The target is a ParB/Sulfiredoxin domain-containing protein from Microbacteriaceae, possibly a single domain of it.

Target sequence: MLWHPDPAAHDYDAAASYLALTIRAKDARRIADRLRAAKSTSFKAKDILRASALPLLPRDNPDVAKQLGRIAVGEPLSPCLIVRGDLAGGRPAQIADGYHRVCASNYIDEDADIPVRIVGL

Starting nanobody, numbered sequentially along the chain: QVQLVESGGGLVQPGGSLRLSCVASGFTGIVVYSNWFRQAPGKEREFVAGVLRKLDITYYADSVKGRFTVSRDDAKNTVYLQMNSLKPEDTGVYYCKRLYLHENLVLWGQGTQVTVSS

Predicted complex (target, then binder):
């Protein structure tokens, strides 16, 4: 799968909007800013889903199918934005942006390396 | 290492058919997709048809849907493009493209010419 080297500018806004459902909006924006400054790394698709306690969405889910179509024609995907979980506190990782891309990548290969930016809460 | 070779192009009249082949030689890791692209004179290379290898899902450009069919023979490491009801606007050089999962290795073939003319 082809990946852009960096997330799009609007992906950080999407991540902040997602996080604002569970933390204060000011803190969500601060995390999005830290994600923007974070170095790129990678994790396997299966490990991201498991650490996030999220299901593998069906491949006929409209948004997953859209990402599979992009992969099929060679369009690059945007790297994912993740908030690190807290194992001791029982909080799973959060896929702040890119859940459907993780699912689509998992269908190609569950061991696929997904580029991410990741920060703590 | 891995090499893609297209064949099956030629000159055909409108309404005719051609079958293109793309043979991969060499061995490498997991294949993500095998696609066909084409480039008409003076135009940019455009997607025609392809298949996601693992899911066996096929995709077609609107301009060829219903006329072209992608198939494959895994034992021969070959992908085919059956082109029916050919039109002059299908004229161009047809390329196969393959993406491998690890290292995002992209391979292109050398191309095969398809000419549809009266």
């Amino acid at each position: 799968m082809l990946w852009h080297p960096d997330p799009a500018a609007h992906d950080y806004d999407a991540a902040a909007s997602y996080l604002a459902l569970t933390i204060r909006a000011k803190d969500a924006r601060r995390i999005a800013d830290r994600l923007r400054a974070a170095k790129s790394t990678s994790f396997k698709a299966k490990d991201i889903l498991r650490a996030s306690a999220l299901p593998l969405l069906p491949r006929d889910n409209p948004d997953v199918a859209k990402q599979l179509g992009r992969i099929a024609v060679g369009e690059p995907l945007s790297p994912c934005l993740i908030v690190r979980g807290d194992l001791a506190g029982g909080r799973p990782a959060q896929i702040a942006d890119g859940y459907h891309r993780v699912c689509a990548s998992n269908y190609i290969d569950e061991d696929a390396d997904i580029p991410v930016r990741i920060v703590g809460l | 290492q891995v090499q893609l070779v297209e064949s099956g192009g030629g000159l055909v009249q409108p309404g005719g058919s051609l079958r293109l082949s793309c043979v991969a030689s060499g061995f490498t890791g997991i294949v993500v997709y095998s696609n066909w692209f084409r480039q008409a004179p003076g135009k940019e290379r455009e997607f025609v048809a392809g298949v996601l290898r693992k899911l066996d899902i096929t995709y077609y450009a609107d301009s060829v849907k219903g006329r072209f069919t992608v198939s494959r023979d895994d034992a021969k490491n070959t992908v085919y493009l059956q082109m029916n009801s050919l039109k002059p606007e299908d004229t161009g050089v047809y390329y196969c493209k393959r993406l491998y999962l690890h290292e995002n290795l992209v391979l292109w073939g050398q191309g095969t010419q398809v000419t549809v003319s009266s």

Every structure and outcome here is a computed view of the interface, with no laboratory measurement behind it.

The first candidate carries Lys54Asn in CDR2, where the binder's lysine rests against target Ile108. In this model, the edit appears to leave the binder worse at binding than its parent, the best design so far. The complex has no reliable pose, perhaps because asparagine is too short to cover Ile108. Lys54 stays.

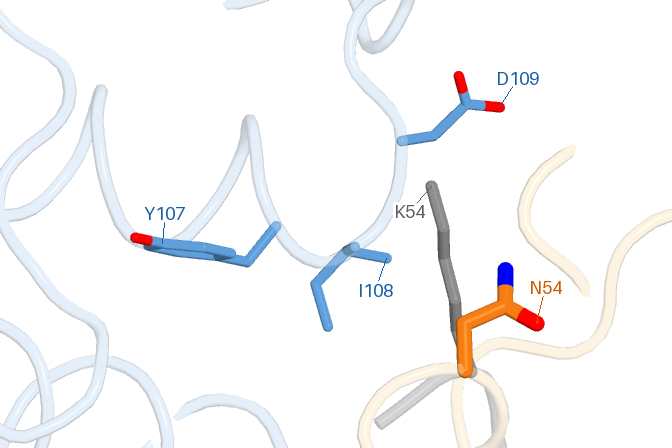
Lys54Asn near target Tyr107, Ile108 and Asp109, with the old side chain gray, the new one orange and target residues blue. Only one of the repeated predictions is pictured each time, with dashes for its possible hydrogen bonds; the discussion ignores those that don't recur across predictions.

Leu105Ile alters a CDR3 residue with no steady target contact. Predicted engagement persists essentially unchanged. Isoleucine also stays clear of the target, and although binder Leu52 picks up target Ile108, the parent is kept.

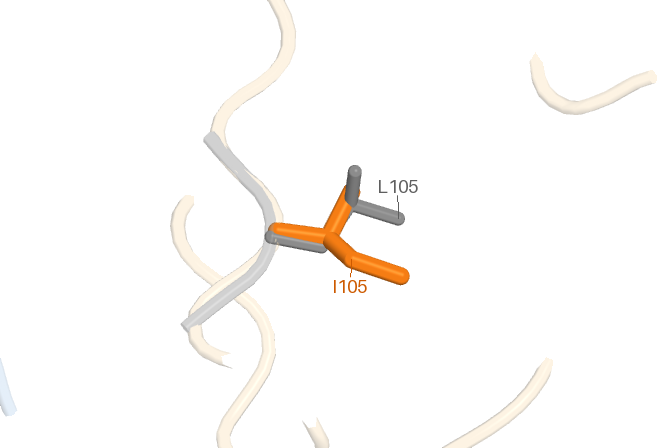
Leu105Ile, with no target residue near enough to draw.

The next candidate combines Lys54Gln, at the contact with target Ile108, with Thr58Tyr and Leu105Ile, both off the interface. The modelled association seems to hold. Gln54 just grazes Ile108 and the other two make no steady contact. Glutamine's extra length over asparagine may preserve some of lysine's reach, but none of these edits is adopted.

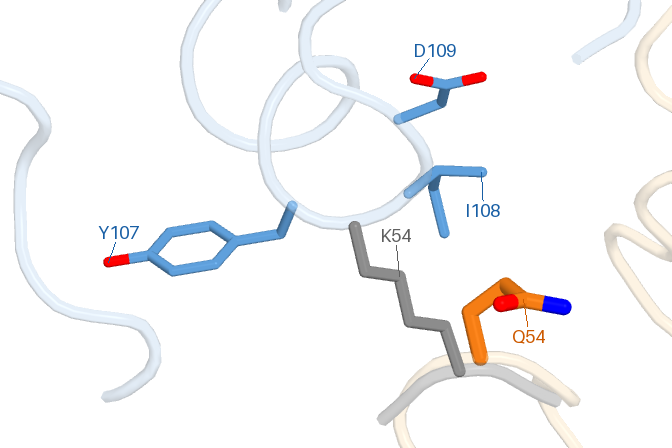
Lys54Gln beside target Tyr107, Ile108 and Asp109.

Val106Phe enlarges a CDR3 residue that has no lasting hold on the target. The short version: likely worse predicted binding. The binder cannot be placed with confidence, so contacts offer no explanation, though the ring may be too bulky here. Valine stays.

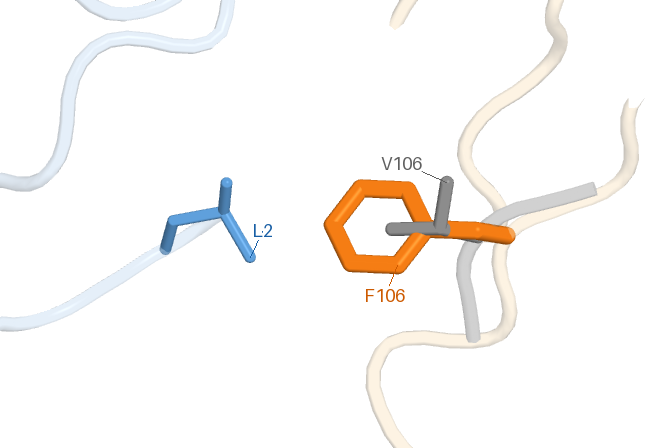
Val106Phe near target Leu2.

Ile57Met in CDR2 comes with His102Arg and Leu105Ile in CDR3, all at positions without steady target contacts. In this model, the edits appear to leave the binder better at binding. Arg102 forms a salt bridge with target Asp109, Met57 brushes target Arg59, and binder Leu52 again reaches target Ile108. Ile105 still makes no steady contact. A long, positive side chain meeting an acid is a plausible reason, though no candidate isolates it. This becomes the parent.

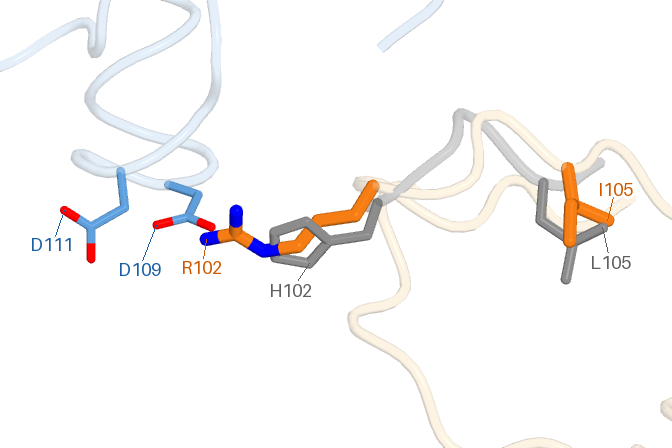
His102Arg and Leu105Ile, with target Asp109 and Asp111.

Lys54Ser, Leu55Val and Asp56Asn rework a stretch of CDR2. In the new parent, Lys54 skims target Tyr107, Ile108 and Asp109, Leu55 lies against target Leu68 and Tyr107, and Asp56 has no steady partner. Predicted engagement wanes, and the pose becomes uncertain. Shortening both contacting side chains may leave this hydrophobic patch uncovered. The edits are dropped.

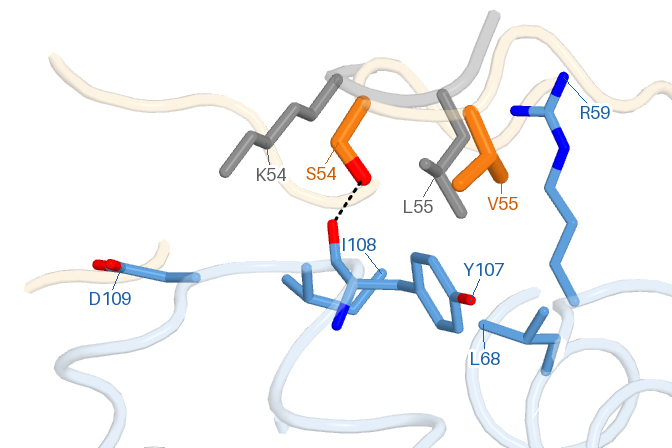
Leu55Val and Lys54Ser facing target Arg59, Leu68, Tyr107, Ile108 and Asp109.

Leu52Ile, Leu55Tyr and Arg102Met come next. Leu52 nestles among target Leu68, Ile71, Ala72 and Ile108, Leu55 meets target Leu68 and Tyr107, and Arg102 pairs with target Asp109. The modelled association seems to deteriorate sharply, with no dependable pose. Reshaping both leucines may spoil their fit while methionine removes the charge, but the effects cannot be separated. The parent stands.

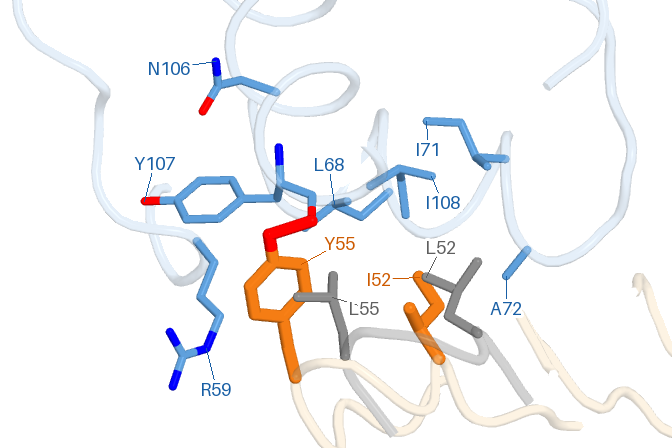
Leu52Ile and Leu55Tyr among target Arg59, Leu68, Ile71, Ala72, Asn106, Tyr107 and Ile108.

Tyr33Asn and Asn35Thr in CDR1 are joined by Leu52Glu. Tyr33 covers target Ala72 and Gly74, Asn35 hydrogen-bonds to the Ala72 backbone, and Leu52 sits in the hydrophobic patch beside them. The prediction in brief: likely much worse binding. No convincing complex emerges, and the edits are discarded. Burying an acid among nonpolar residues is probably costly, as may be losing the ring and the amide.

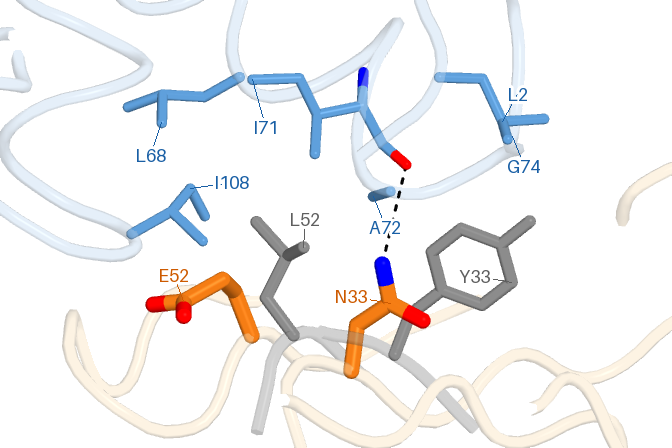
Leu52Glu and Tyr33Asn, with target Leu2, Leu68, Ile71, Ala72, Gly74 and Ile108.

Another candidate groups Asn35Thr, Tyr59Val and Leu101Phe. Asn35 bonds to the backbone of target Ala72, Tyr59 lies over target Gly69 and Ala72, and Leu101 leans on target Asp109. In this model, the binder appears far worse at binding, and its placement is unresolved. Threonine and valine may be too short to reach a helix face made of such small residues. The parent is retained.

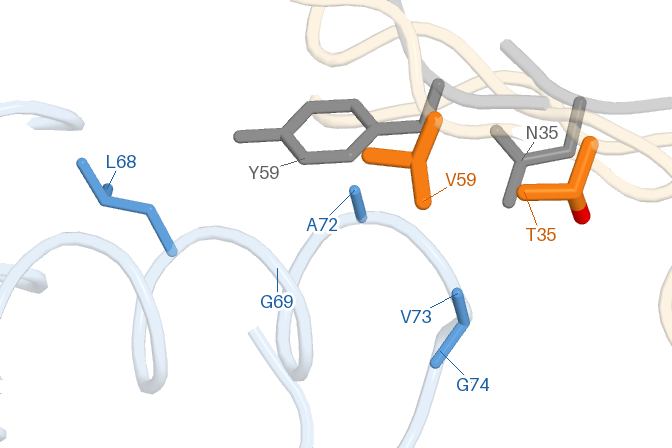
Tyr59Val and Asn35Thr opposite target Leu68, Gly69, Ala72, Val73 and Gly74.

Leu55Arg, Tyr59Thr and Leu99Tyr alter the contacts with target Leu68 and Tyr107, with Gly69 and Ala72, and with Met1 and Leu2, respectively. Computed engagement falls steeply, leaving no trustworthy pose. A charge on the hydrophobic patch, a missing ring over the helix and added bulk in CDR3 could each contribute. None is kept.

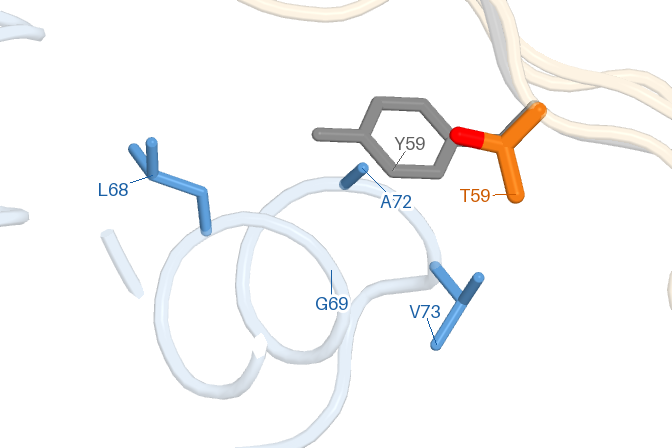
Tyr59Thr laid onto the parent's pose, with target Leu68, Gly69, Ala72 and Val73.

Tyr33Gly, Leu99Pro and Asn104Tyr follow. Tyr33 covers target Ala72 and Gly74, while Leu99 presses against target Met1 and Leu2, which Asn104 only brushes. The predicted association seems to weaken greatly, and no firm pose remains. Glycine leaves nothing to cover the helix end, and proline may distort CDR3. The parent carries on.

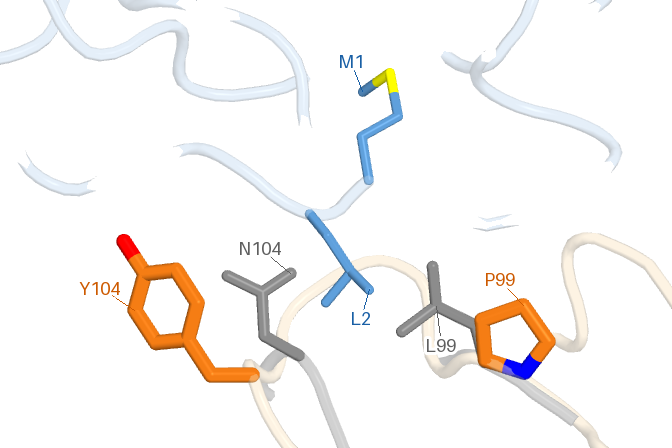
Asn104Tyr and Leu99Pro laid onto the parent's pose, near target Met1 and Leu2.

Leu52Asp and Leu55Phe replace the leucines flanking target Leu68, while Asn104Asp changes a light contact with target Met1 and Leu2. In short, the model expects much worse binding. It finds no settled arrangement, and the candidate is set aside. As with glutamate, an acid at binder position 52 probably suits the nonpolar surface poorly, though the other edits may share the blame.

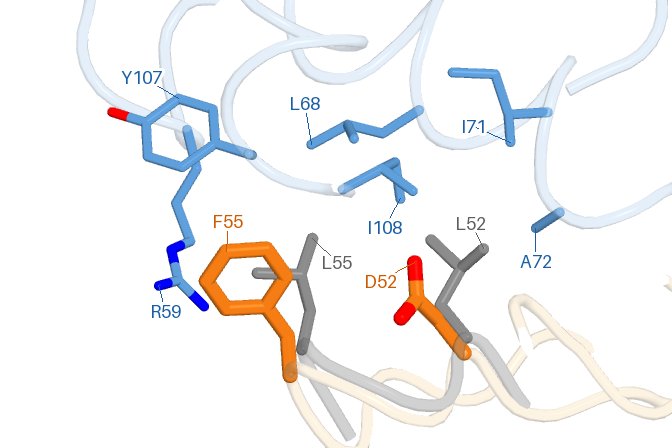
Leu55Phe and Leu52Asp laid onto the parent's pose, with target Arg59, Leu68, Ile71, Ala72, Tyr107 and Ile108.

Asn35Leu, Lys54Val and Leu99Phe change the hydrogen bond to target Ala72, the glancing contact with target Tyr107 through Asp109, and the packing against target Met1 and Leu2. In this model, they appear to leave the binder far worse at binding, without a credible pose. Leucine cannot supply asparagine's hydrogen bond, which may be part of the cause. The parent is unchanged.

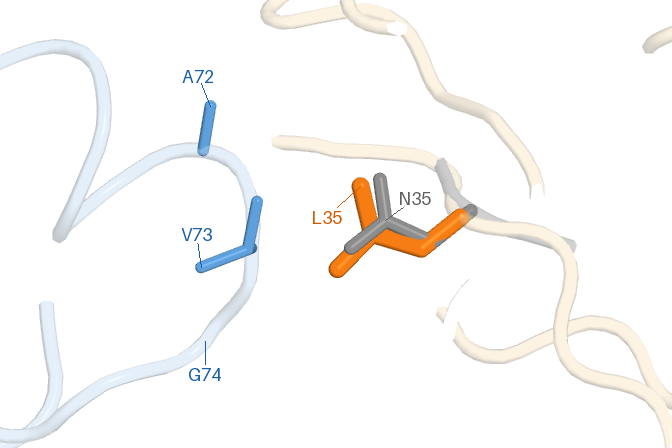
Asn35Leu laid onto the parent's pose, beside target Ala72, Val73 and Gly74.

Tyr33Lys, Leu55Gln and Leu99Gln put polar side chains where the parent meets target Ala72 and Gly74, Leu68 and Tyr107, and Met1 and Leu2. Predicted engagement drops heavily, and the binder's position is in doubt. These flexible, water-loving groups may gain little from such nonpolar partners. They are not carried forward.

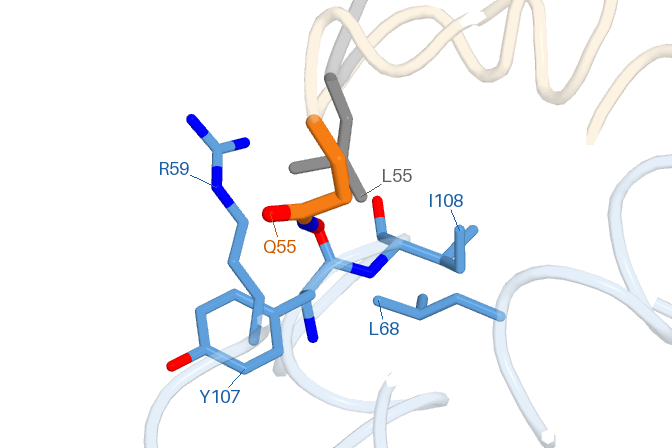
Leu55Gln near target Arg59, Leu68, Tyr107 and Ile108.

Val106Ile slightly enlarges a residue that, in the current parent, rests on target Leu2. The modelled association seems to stay level. Isoleucine keeps that contact, suggesting room for a modest aliphatic extension, in contrast to the phenylalanine tried earlier. Valine remains.

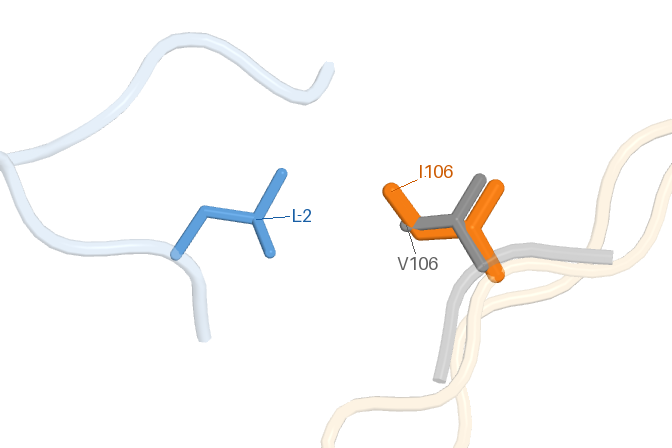
Val106Ile next to target Leu2.

Leu52Ile, Lys54Phe and Tyr59Phe all fall in CDR2. Leu52 fills the patch around target Leu68 and Ile71, Lys54 skims target Tyr107 through Asp109, and Tyr59 covers target Gly69 and Ala72. The computed verdict: likely much worse binding. With no clear pose the cause is open, but hydrophobicity alone does not seem sufficient here, and shape may matter too. The parent stays.

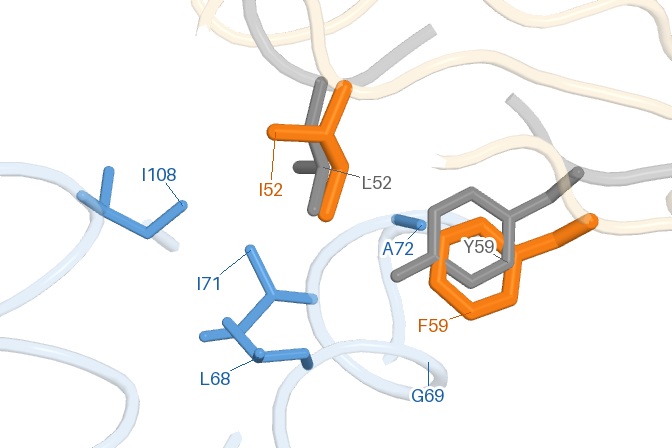
Leu52Ile and Tyr59Phe against target Leu68, Gly69, Ile71, Ala72 and Ile108.

Tyr33Leu, Leu55Tyr and Met57Asp affect the contacts with target Ala72 and Gly74, with Leu68 and Tyr107, and, faintly, with Arg59. In this model, the binder appears worse at binding. No assured pose supports a salt bridge from Asp57 to target Arg59, and exchanging ring and aliphatic shapes at the other two sites may hurt their fit. The edits are left behind.

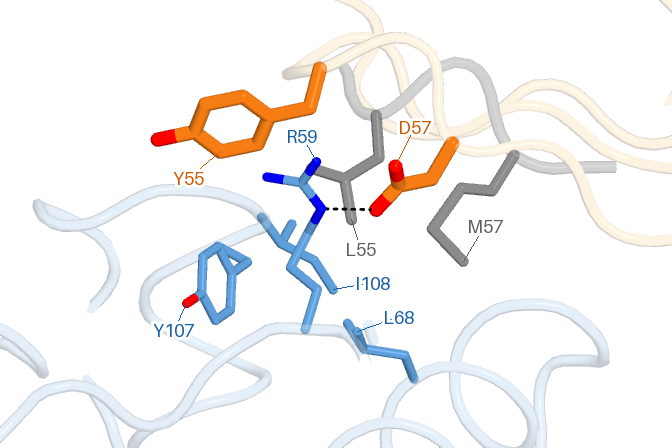
Leu55Tyr and Met57Asp, with target Arg59, Leu68, Tyr107 and Ile108.

Lys97Ser shortens a residue at the base of CDR3 that only grazes target Gly74. Predicted engagement intensifies greatly. Serine makes no steady target contact, while binder Leu101 gains one with target Met1. Removing a long, charged side chain with no acidic target partner may let the loop settle closer, although the contacts explain the size of the gain only in part. This is the new parent.

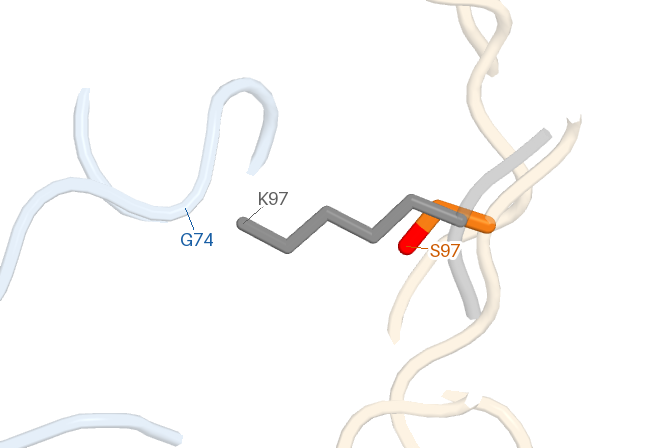
Lys97Ser near target Gly74.

Tyr33His, Thr58Tyr and Leu99Gly are made together. Tyr33 covers target Ala72 and Gly74, Thr58 has no steady contact, and Leu99 lies against target Met1 and Leu2. The modelled association seems to improve. His33 keeps tyrosine's contacts, while Tyr58 and Gly99 make no steady ones. Binder Tyr100 and Leu101 now form backbone-to-backbone hydrogen bonds with target Met1, Leu101 reaches target Ala112, and binder Arg102 loses its salt bridge to target Asp109. Glycine may free CDR3 to lie along the target's N-terminus, but credit belongs to the set, which is carried forward.

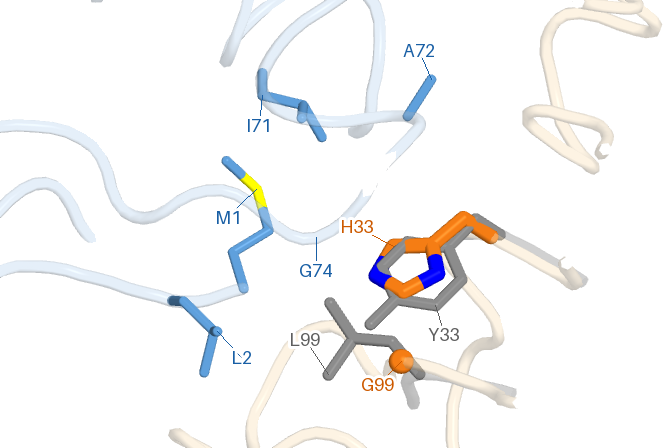
Tyr33His and Leu99Gly, with target Met1, Leu2, Ile71, Ala72 and Gly74.

That candidate is the best overall, with a confidently modelled interface and far better predicted binding than the start. It carries Tyr33His, Ile57Met, Thr58Tyr, Lys97Ser, Leu99Gly, His102Arg and Leu105Ile.

Final sequence: QVQLVESGGGLVQPGGSLRLSCVASGFTGIVVHSNWFRQAPGKEREFVAGVLRKLDMYYYADSVKGRFTVSRDDAKNTVYLQMNSLKPEDTGVYYCSRGYLRENIVLWGQGTQVTVSS

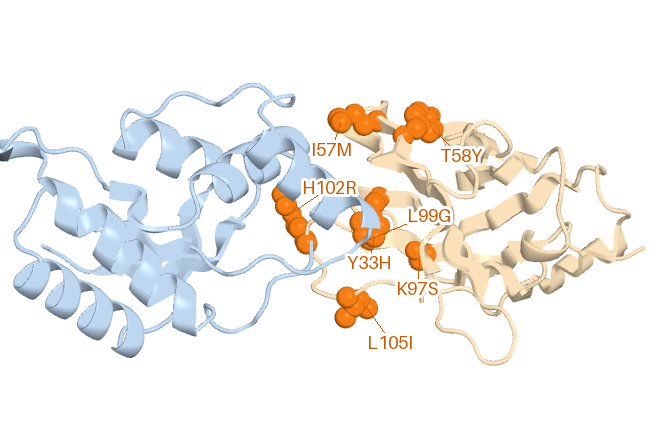
The whole final complex, with the target pale blue, the binder pale orange and side chains that differ from the start as orange spheres.

The predictions favor close nonpolar coverage of the target's helical surface. Binder Leu52 and Leu55 share the patch formed by target Leu68, Ile71, Ala72, Tyr107 and Ile108, with binder Val32 also on Ile108 and framework Phe47 on target Val73. Flat rings, histidine or tyrosine at binder position 33 and tyrosine at 59, suit the small target residues Gly69, Ala72 and Gly74, while binder Asn35 bonds to the Ala72 backbone. Binder position 54 appears to prefer a long, flexible side chain, and in the final model its lysine supplies the salt bridge to target Asp109. Binder Met57 rests against target Arg59.

At the target's N-terminus, the predictions favor backbone pairing between Met1 and binder Tyr100, Leu101 and Glu103, with binder Asn104 bonding to the backbone of target Trp3 and valine or isoleucine at 106 against target Leu2. Small residues at binder positions 97 and 99 accompany this arrangement, and Lys97Ser is the only gain traced to a single edit. The models argue against asparagine at 54 and phenylalanine at 106. Less certainly, since these edits came in groups, they also disfavor replacing Leu52, Leu55, Asn35 or Tyr59, losing the ring at 33, and placing a bulky residue or proline at 99.